# Mutations in a minibinder against the response regulatory protein YpdB

Target, YpdB from Pseudomonadota (possibly a single domain): MEAFELEAFDYILKPYQESRIINMLQKLTGAWQQQQQVSAGTGAAANPARENDTINLVKDERIIVTSIHDIYYAEAHEKMTFVYTRKESFVMPMNITEFCNKLPPAHFFRCHRSYCVNLNKIREIEPWFNNTYILRLRDLEFQVPVSRSKVKEFRQLMHL

Starting binder: SEVLERFVRRLEAAYAVLAAYIERNAPSPEARERALEALNDASYYTYRRFKEALSRIRRLLGQ

The two are predicted to dock like this:
């Protein structure tokens, strides 16, 4: 019974029709990019959005202007990227490499093929098997892995 | 938590078995590294799944 509930729970959480969702989000992303281009091209002084370090995230067919400092981590889900703040998540119609490249490398690190983490949100760096790490985040009960291939770069960044 | 710590010790023992298998059977350094990455991913997701299950079980028990 409980094993079946765990399997049913996991099964319920995965049923996205990826292609339909990606198509819908791509249409919203196109409008987002077009709007972003217009706001930047006015010839006014430096764009305040750039100075405030914001990024446009997608939730429920809406575009939410979000401070990068509110992002804790991102997780790859097939061809999409789930982005997490303290209180909510967003679904971006791009892979995690594309998403992570939109974030400032001074603050965000691709610690694993499936994760990108905000370095300022790391609370604790816990040793894990075979000289790797698991990262405990501030304010969240989620733990992010550092893959074997990323450990050397991570150690340099964190002065370990 | 004591339950989680006991699980991690057993997971580490299982990790050692598979790591030894990889060392004996890898045909190249590149295959060894790919297999070790897969093993580390498996141990992370196993740990995460157990932690999630433990949290759900405690909620069902009113803890």
């Amino acid at each position: 019974m409980e094993a079946f509930e765990l399997e049913a729970f996991d099964y319920i959480l995965k049923p996205y029709q990826e292609s339909r969702i990606i198509n819908m989000l791509q249409k919203l992303t196109g409008a987002w990019q077009q709007q972003q281009q217009v706001s930047a091209g006015t010839g006014a002084a430096a764009n305040p959005a750039r100075e405030n370090d914001t990024i446009n995230l997608v939730k429920d067919e809406r575009i939410i202007v979000t401070s990068i400092h509110d992002i804790y981590y991102a997780e790859a889900h097939e061809k999409m990227t789930f982005v997490y703040t303290r209180k909510e998540s967003f679904v971006m119609p791009m892979n995690i490499t594309e998403f992570c490249n939109k974030l400032p490398p001074a603050h965000f690190f691709r610690c694993h093929r499936s994760y990108c983490v905000n370095l300022n949100k790391i609370r604790e760096i816990e040793p894990w098997f075979n000289n790797t790490y698991i990262l405990r985040l501030r304010d969240l009960e989620f733990q992010v892995p550092v893959s074997r291939s990323k450990v050397k770069e991570f150690r340099q960044l964190m002065h370990l | 938590s004591e339950v989680l710590e006991r699980f991690v010790r057993r997971l580490e023992a299982a990790y050692a078995v598979l790591a030894a298998y990889i060392e004996r059977n890898a045909p190249s350094p590149e295959a060894r590294e790919r297999a070790l990455e897969a093993l580390n991913d498996a141990s992370y997701y196993t740990y995460r799944r157990f932690k999630e299950a433990l949290s759900r079980i405690r909620r069902l028990l009113g803890q």

All structures and binding effects reported here were predicted by computation, and none was measured.

## The middle of helix 2 and its flanks

Round 1 introduced L11Q, Y44N and Y45E into the starting binder, the first template. L11 had packed on target W128 and F129, and Y45 had grazed target H112, S114 and Y115. Y44 had lain against target I134 and P145 and hydrogen-bonded to the Q143 backbone. The variant was predicted to perform far worse than the template, and no reliable pose emerged. Replacing large hydrophobic side chains with polar ones probably removed important packing.

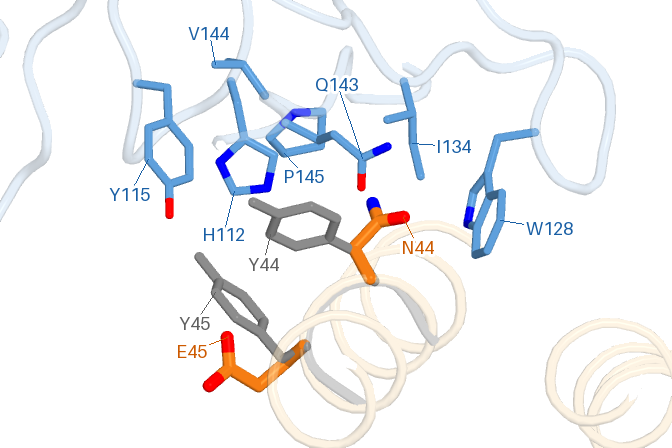
Y44N and Y45E near target Y115, I134, Q143 and P145, with old side chains gray, new ones orange and target residues blue. Only one of the repeated predictions is pictured each time, with dashes for its possible hydrogen bonds; some don't hold up in repeat predictions, and the text doesn't count them.

Round 2 combined E37H and D41Y. E37 had packed on target R148 and hydrogen-bonded to its backbone and to S149, while D41 had formed a hydrogen bond with target H112 and a salt bridge with R113. Modelled binding was much looser, and the binder could not be placed with confidence. Bulky rings may have fitted this polar patch poorly, and tyrosine could not replace the aspartate's charge.

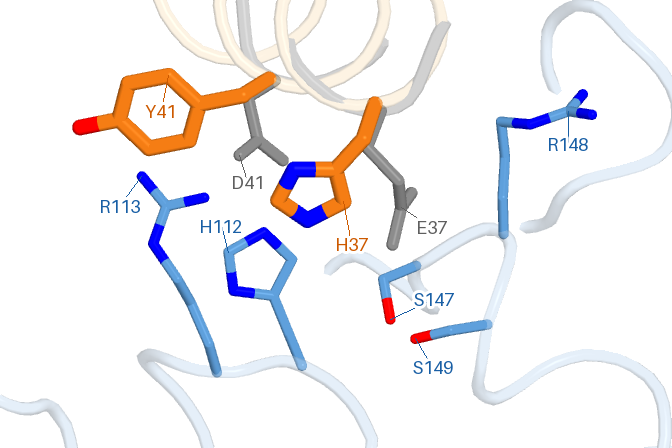
E37H and D41Y beside target H112, R113, R148 and S149.

Round 3 tested Y45A and R56G, at the lightly engaged Y45 and at an arginine that had paired with target E5. The mutant looked like a step backward in the prediction. Neither new residue held a contact, and binder L11 lost target W128 while binder N40 lost its hydrogen bond to target T132. The missing salt bridge or a helix loosened by glycine could have contributed.

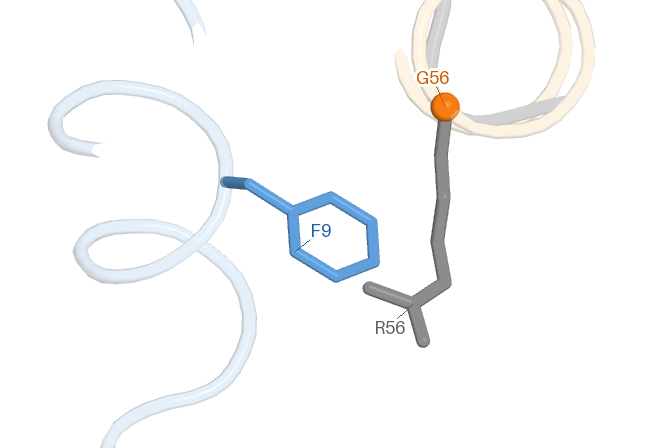
R56G with target F9.

## Helix 1 and the surface around target R148

Round 4 paired L18R, at a position without a steady target contact, with E37Q, beside target R148 and S149. The variant was predicted to outperform the template and replaced it. In a shifted pose, R18 packed on target I12 and hydrogen-bonded to its backbone. Q37 kept the packing and backbone bond at target R148 and gained S147, although the S149 bonds disappeared, as did packing between binder V8 and target F129. The longer reach of arginine may have helped, but the effects of the two mutations were not separated.

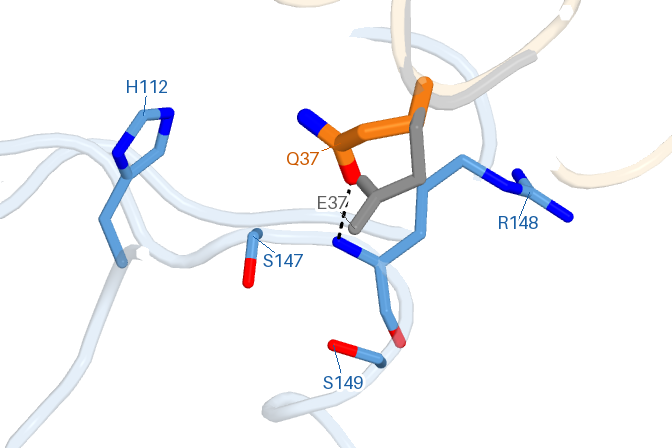
E37Q among target H112, S147, R148 and S149.

Round 5 introduced N25A and E33K. N25 had no persistent partner, whereas E33 had formed a salt bridge with target R148. Computed binding was much looser. Neither replacement engaged the target, the pose moved, and binder Y15, L36 and N40 all lost contacts. Reversing the charge opposite an arginine was the likeliest cause.

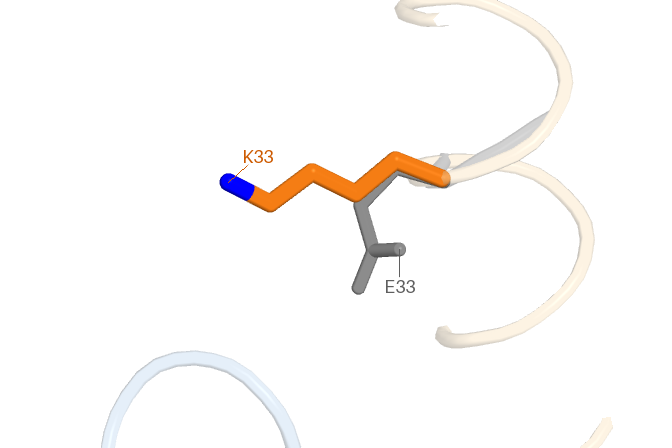
E33K, with no target residue near enough to be drawn.

Round 6 combined R34K and L36R. In the template, R34 had packed and formed a salt bridge with target E5, and L36 had rested on target R148. The mutant appeared to be a setback in the model. K34 made no lasting contact, while R36 still packed on target R148 but brought a like charge close to it. Repulsion and the lost salt bridge were both plausible explanations.

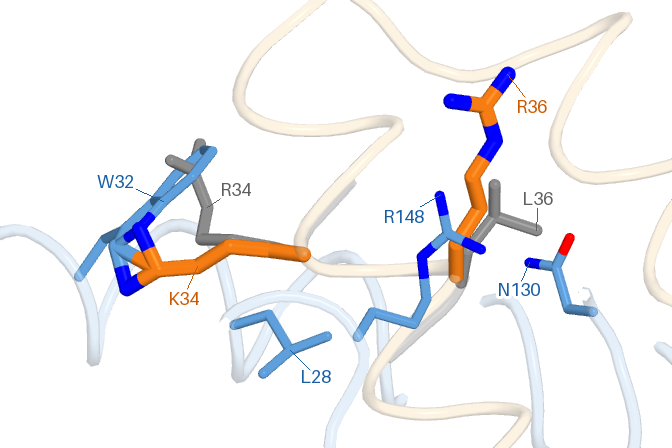
L36R and R34K with target L28, W32, N130 and R148.

Round 7 tested A14G, which had no steady target contact, and L36I, again against target R148. Predicted performance fell below the template's. I36 retained the packing, but the pose shifted and binder N40 no longer lay against target R148. Glycine and β-branched isoleucine both favor helices less than the residues they replaced, which may have mattered.

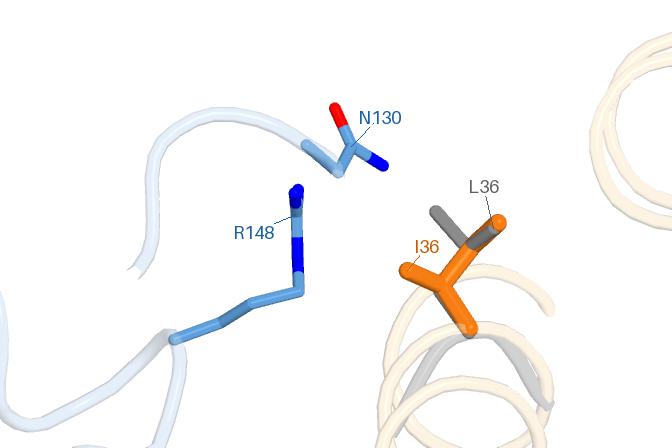
L36I next to target N130 and R148.

## The aromatic patch at target W128 and F129

Round 8 introduced E12Y and Y47N. E12 had packed on target F129, and Y47 had covered target W128, I134 and Q143, with a hydrogen bond to Q143. Binding was expected to be much looser. Y12 still touched target F129, but N47 retained only target W128, and binder Y44 lost its packing on target Y115. Asparagine was probably too short to span the surface that tyrosine had covered.

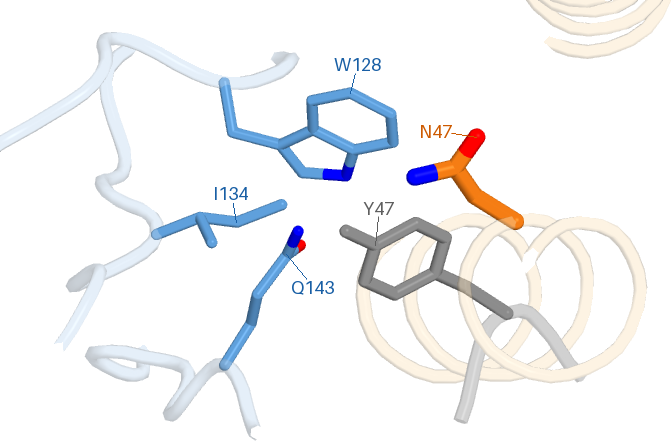
Y47N facing target W128, I134 and Q143.

Round 9 combined Y15N, F50R and L61T. Of the old residues, only Y15 had steadily engaged the target, packing on F129 and N130 and hydrogen-bonding to N130. The mutant looked like an improvement in the prediction and became the template. N15 kept the F129 packing and N130 bond, while R50 and T61 had no regular partners. As the pose shifted, binder N40 and K51 gained hydrogen bonds to target N130 and the E141 backbone, respectively, although L11 and N40 also lost contacts. The smaller residue at 15 may have let the binder settle differently, but no mutation could be credited individually.

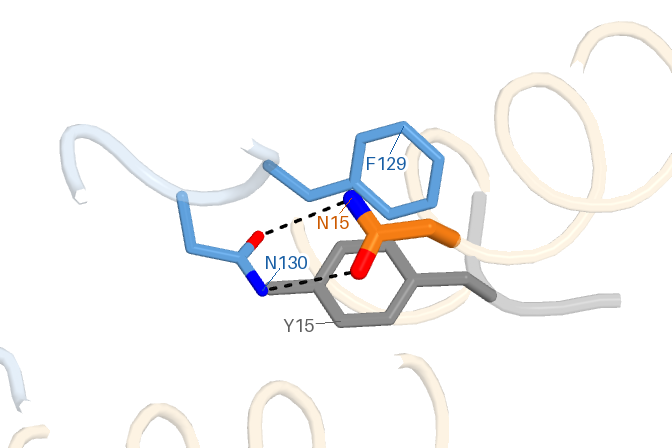
Y15N beside target F129 and N130.

Round 10 paired S43I, at a serine resting on target F129, with R50F, which restored the original residue at a position without steady contacts. Modelled binding was tighter, and both mutations were carried forward. I43 packed on target F129, and binder N40 gained packing on F129 and N130 and recovered a hydrogen bond to the F129 backbone. Binder Y47 lost target I134. Isoleucine plausibly offered the aromatic ring more nonpolar surface than serine had, though the reversion may also have contributed.

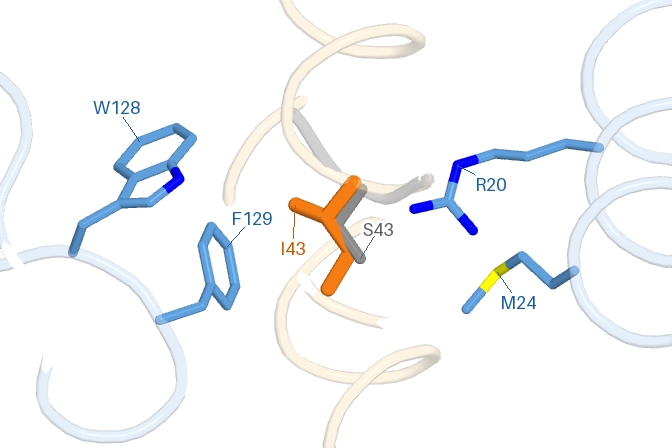
S43I with target R20, M24, W128 and F129.

## The binder loop and positions along both helices

Round 11 tested A26G, E33R and T46G. A26, in the loop, had packed on target W32, E33 had paired with target R148, and T46 had no steady partner. The variant was predicted to perform far worse and yielded no dependable pose. As in round 5, a positive charge at 33 probably opposed target R148, and the glycines may have added unhelpful flexibility.

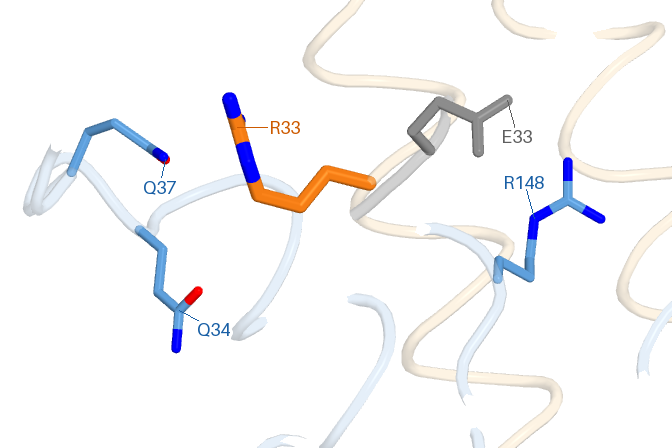
E33R near target Q34, Q37 and R148.

Round 12 introduced L36M, against target R148, and T46I, which lacked a steady contact. Computed binding held about level, and the template was retained. M36 packed on target N130 as well as R148, I46 remained unengaged, and binder N40 lost its packing on target F129. Flexible, uncharged methionine seemed an adequate substitute for leucine.

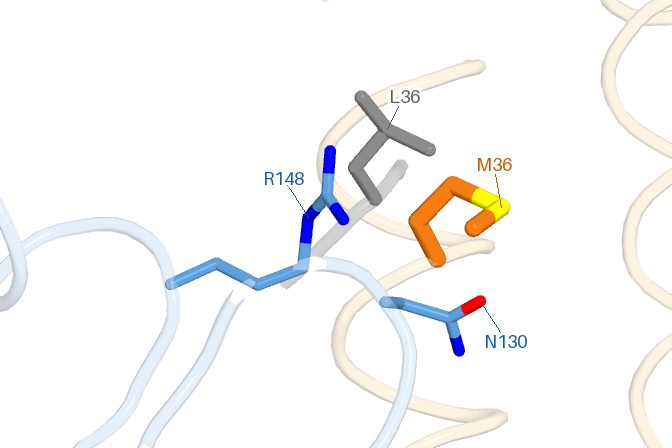
L36M with target N130 and R148.

Round 13 combined I22T and A42M, at residues that had only brushed target W32 and M24, respectively. The prediction showed a large step backward, with no trustworthy pose. Such faint contacts did not explain the loss, although methionine may have crowded the interface or threonine weakened the binder's own packing.

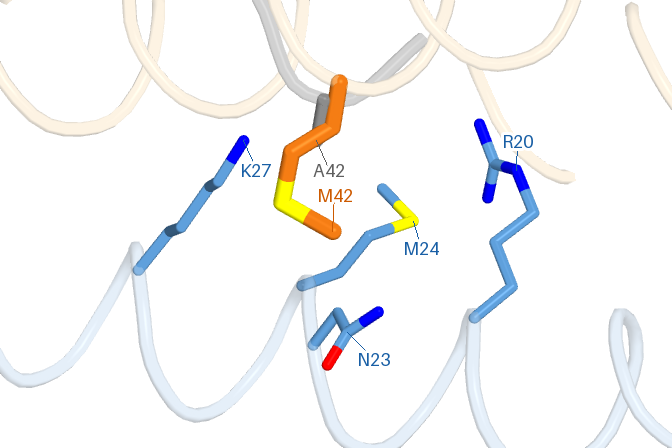
A42M near target R20, N23, M24 and K27.

Round 14 tested P27F, L36V and I43Q, whose original residues had packed on target W32, R148 and F129, respectively. Predicted performance was far below the template's, and the binding mode was unresolved. An altered loop, a shorter side chain at 36 or a polar amide beside target F129 could each have been responsible.

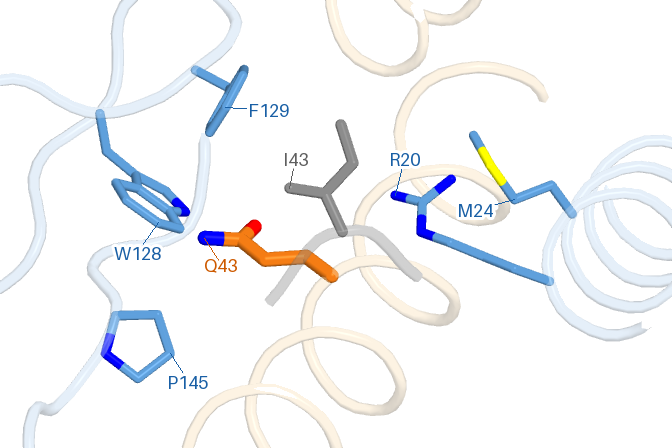
I43Q among target M24, W128, F129 and P145.

Round 15 introduced V8K and A53R. V8 had only skimmed target F129, and A53 had no lasting contact. Binding was expected to stay about the same, so the template stood. K8 formed a salt bridge with target E126 and packed on W128, while R53 found no partner. Binder Y47 lost its hold on target Q143 in the shifted pose, perhaps offsetting the gain.

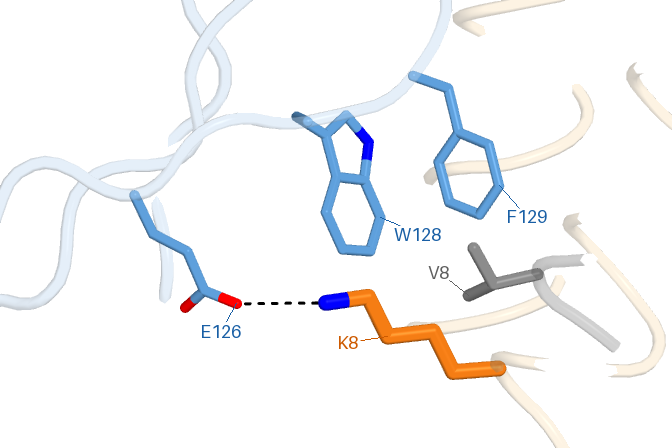
V8K beside target E126, W128 and F129.

Round 16 paired L36M, at the contact with target R148, with A53R at the unengaged alanine. The modelled result looked like a wash, and neither mutation was kept. M36 again reached target N130 and R148, R53 stayed free, and binder N40 again lost its packing on target F129. Together with rounds 12 and 15, this suggested that both substitutions were tolerated without clear benefit.

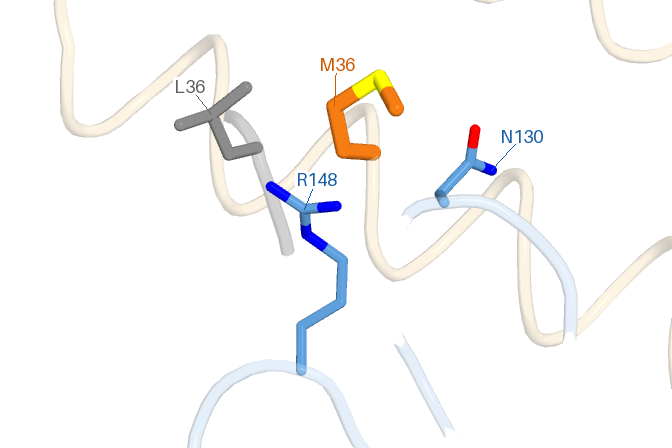
L36M adjacent to target N130 and R148.

## The complete interface

The best design came from round 10 and carried Y15N, L18R, E37Q, S43I and L61T. It was predicted to bind far better than the starting binder, with a confidently modelled interface.

Final binder: SEVLERFVRRLEAANAVRAAYIERNAPSPEARERALQALNDAIYYTYRRFKEALSRIRRLTGQ

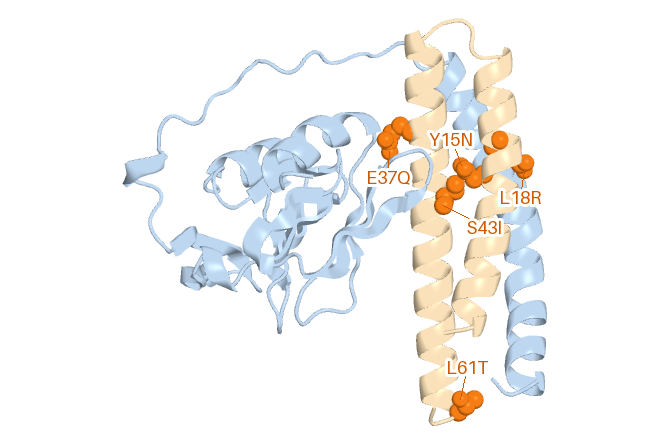
The final complex, with the target pale blue, the binder pale orange and side chains that differ from the start as orange spheres.

Because mutations were always tested together, the preferences at individual positions remained inferences. The predictions favored nonpolar binder residues L11 and I43 against target F129, with N15 and N40 hydrogen-bonding to the adjacent N130. They also favored large aromatic residues at binder positions 44 and 47, covering target Y115, W128, I134, Q143 and P145.

Around target R148, the favored binder residues were acidic E33, leucine or methionine at 36, and neutral, polar Q37. Complementary charges completed the modelled interface, with binder D41 opposite target R113, R48 opposite E75, R10 opposite D10 and R58 opposite E5. Binder R18 packed on target M24, and loop residues A26 and P27 on target W32.

The predictions argued against positive charge at binder positions 33 and 36, small polar replacements for Y44 or Y47, added bulk at 41 or 42, and new glycines in the helices.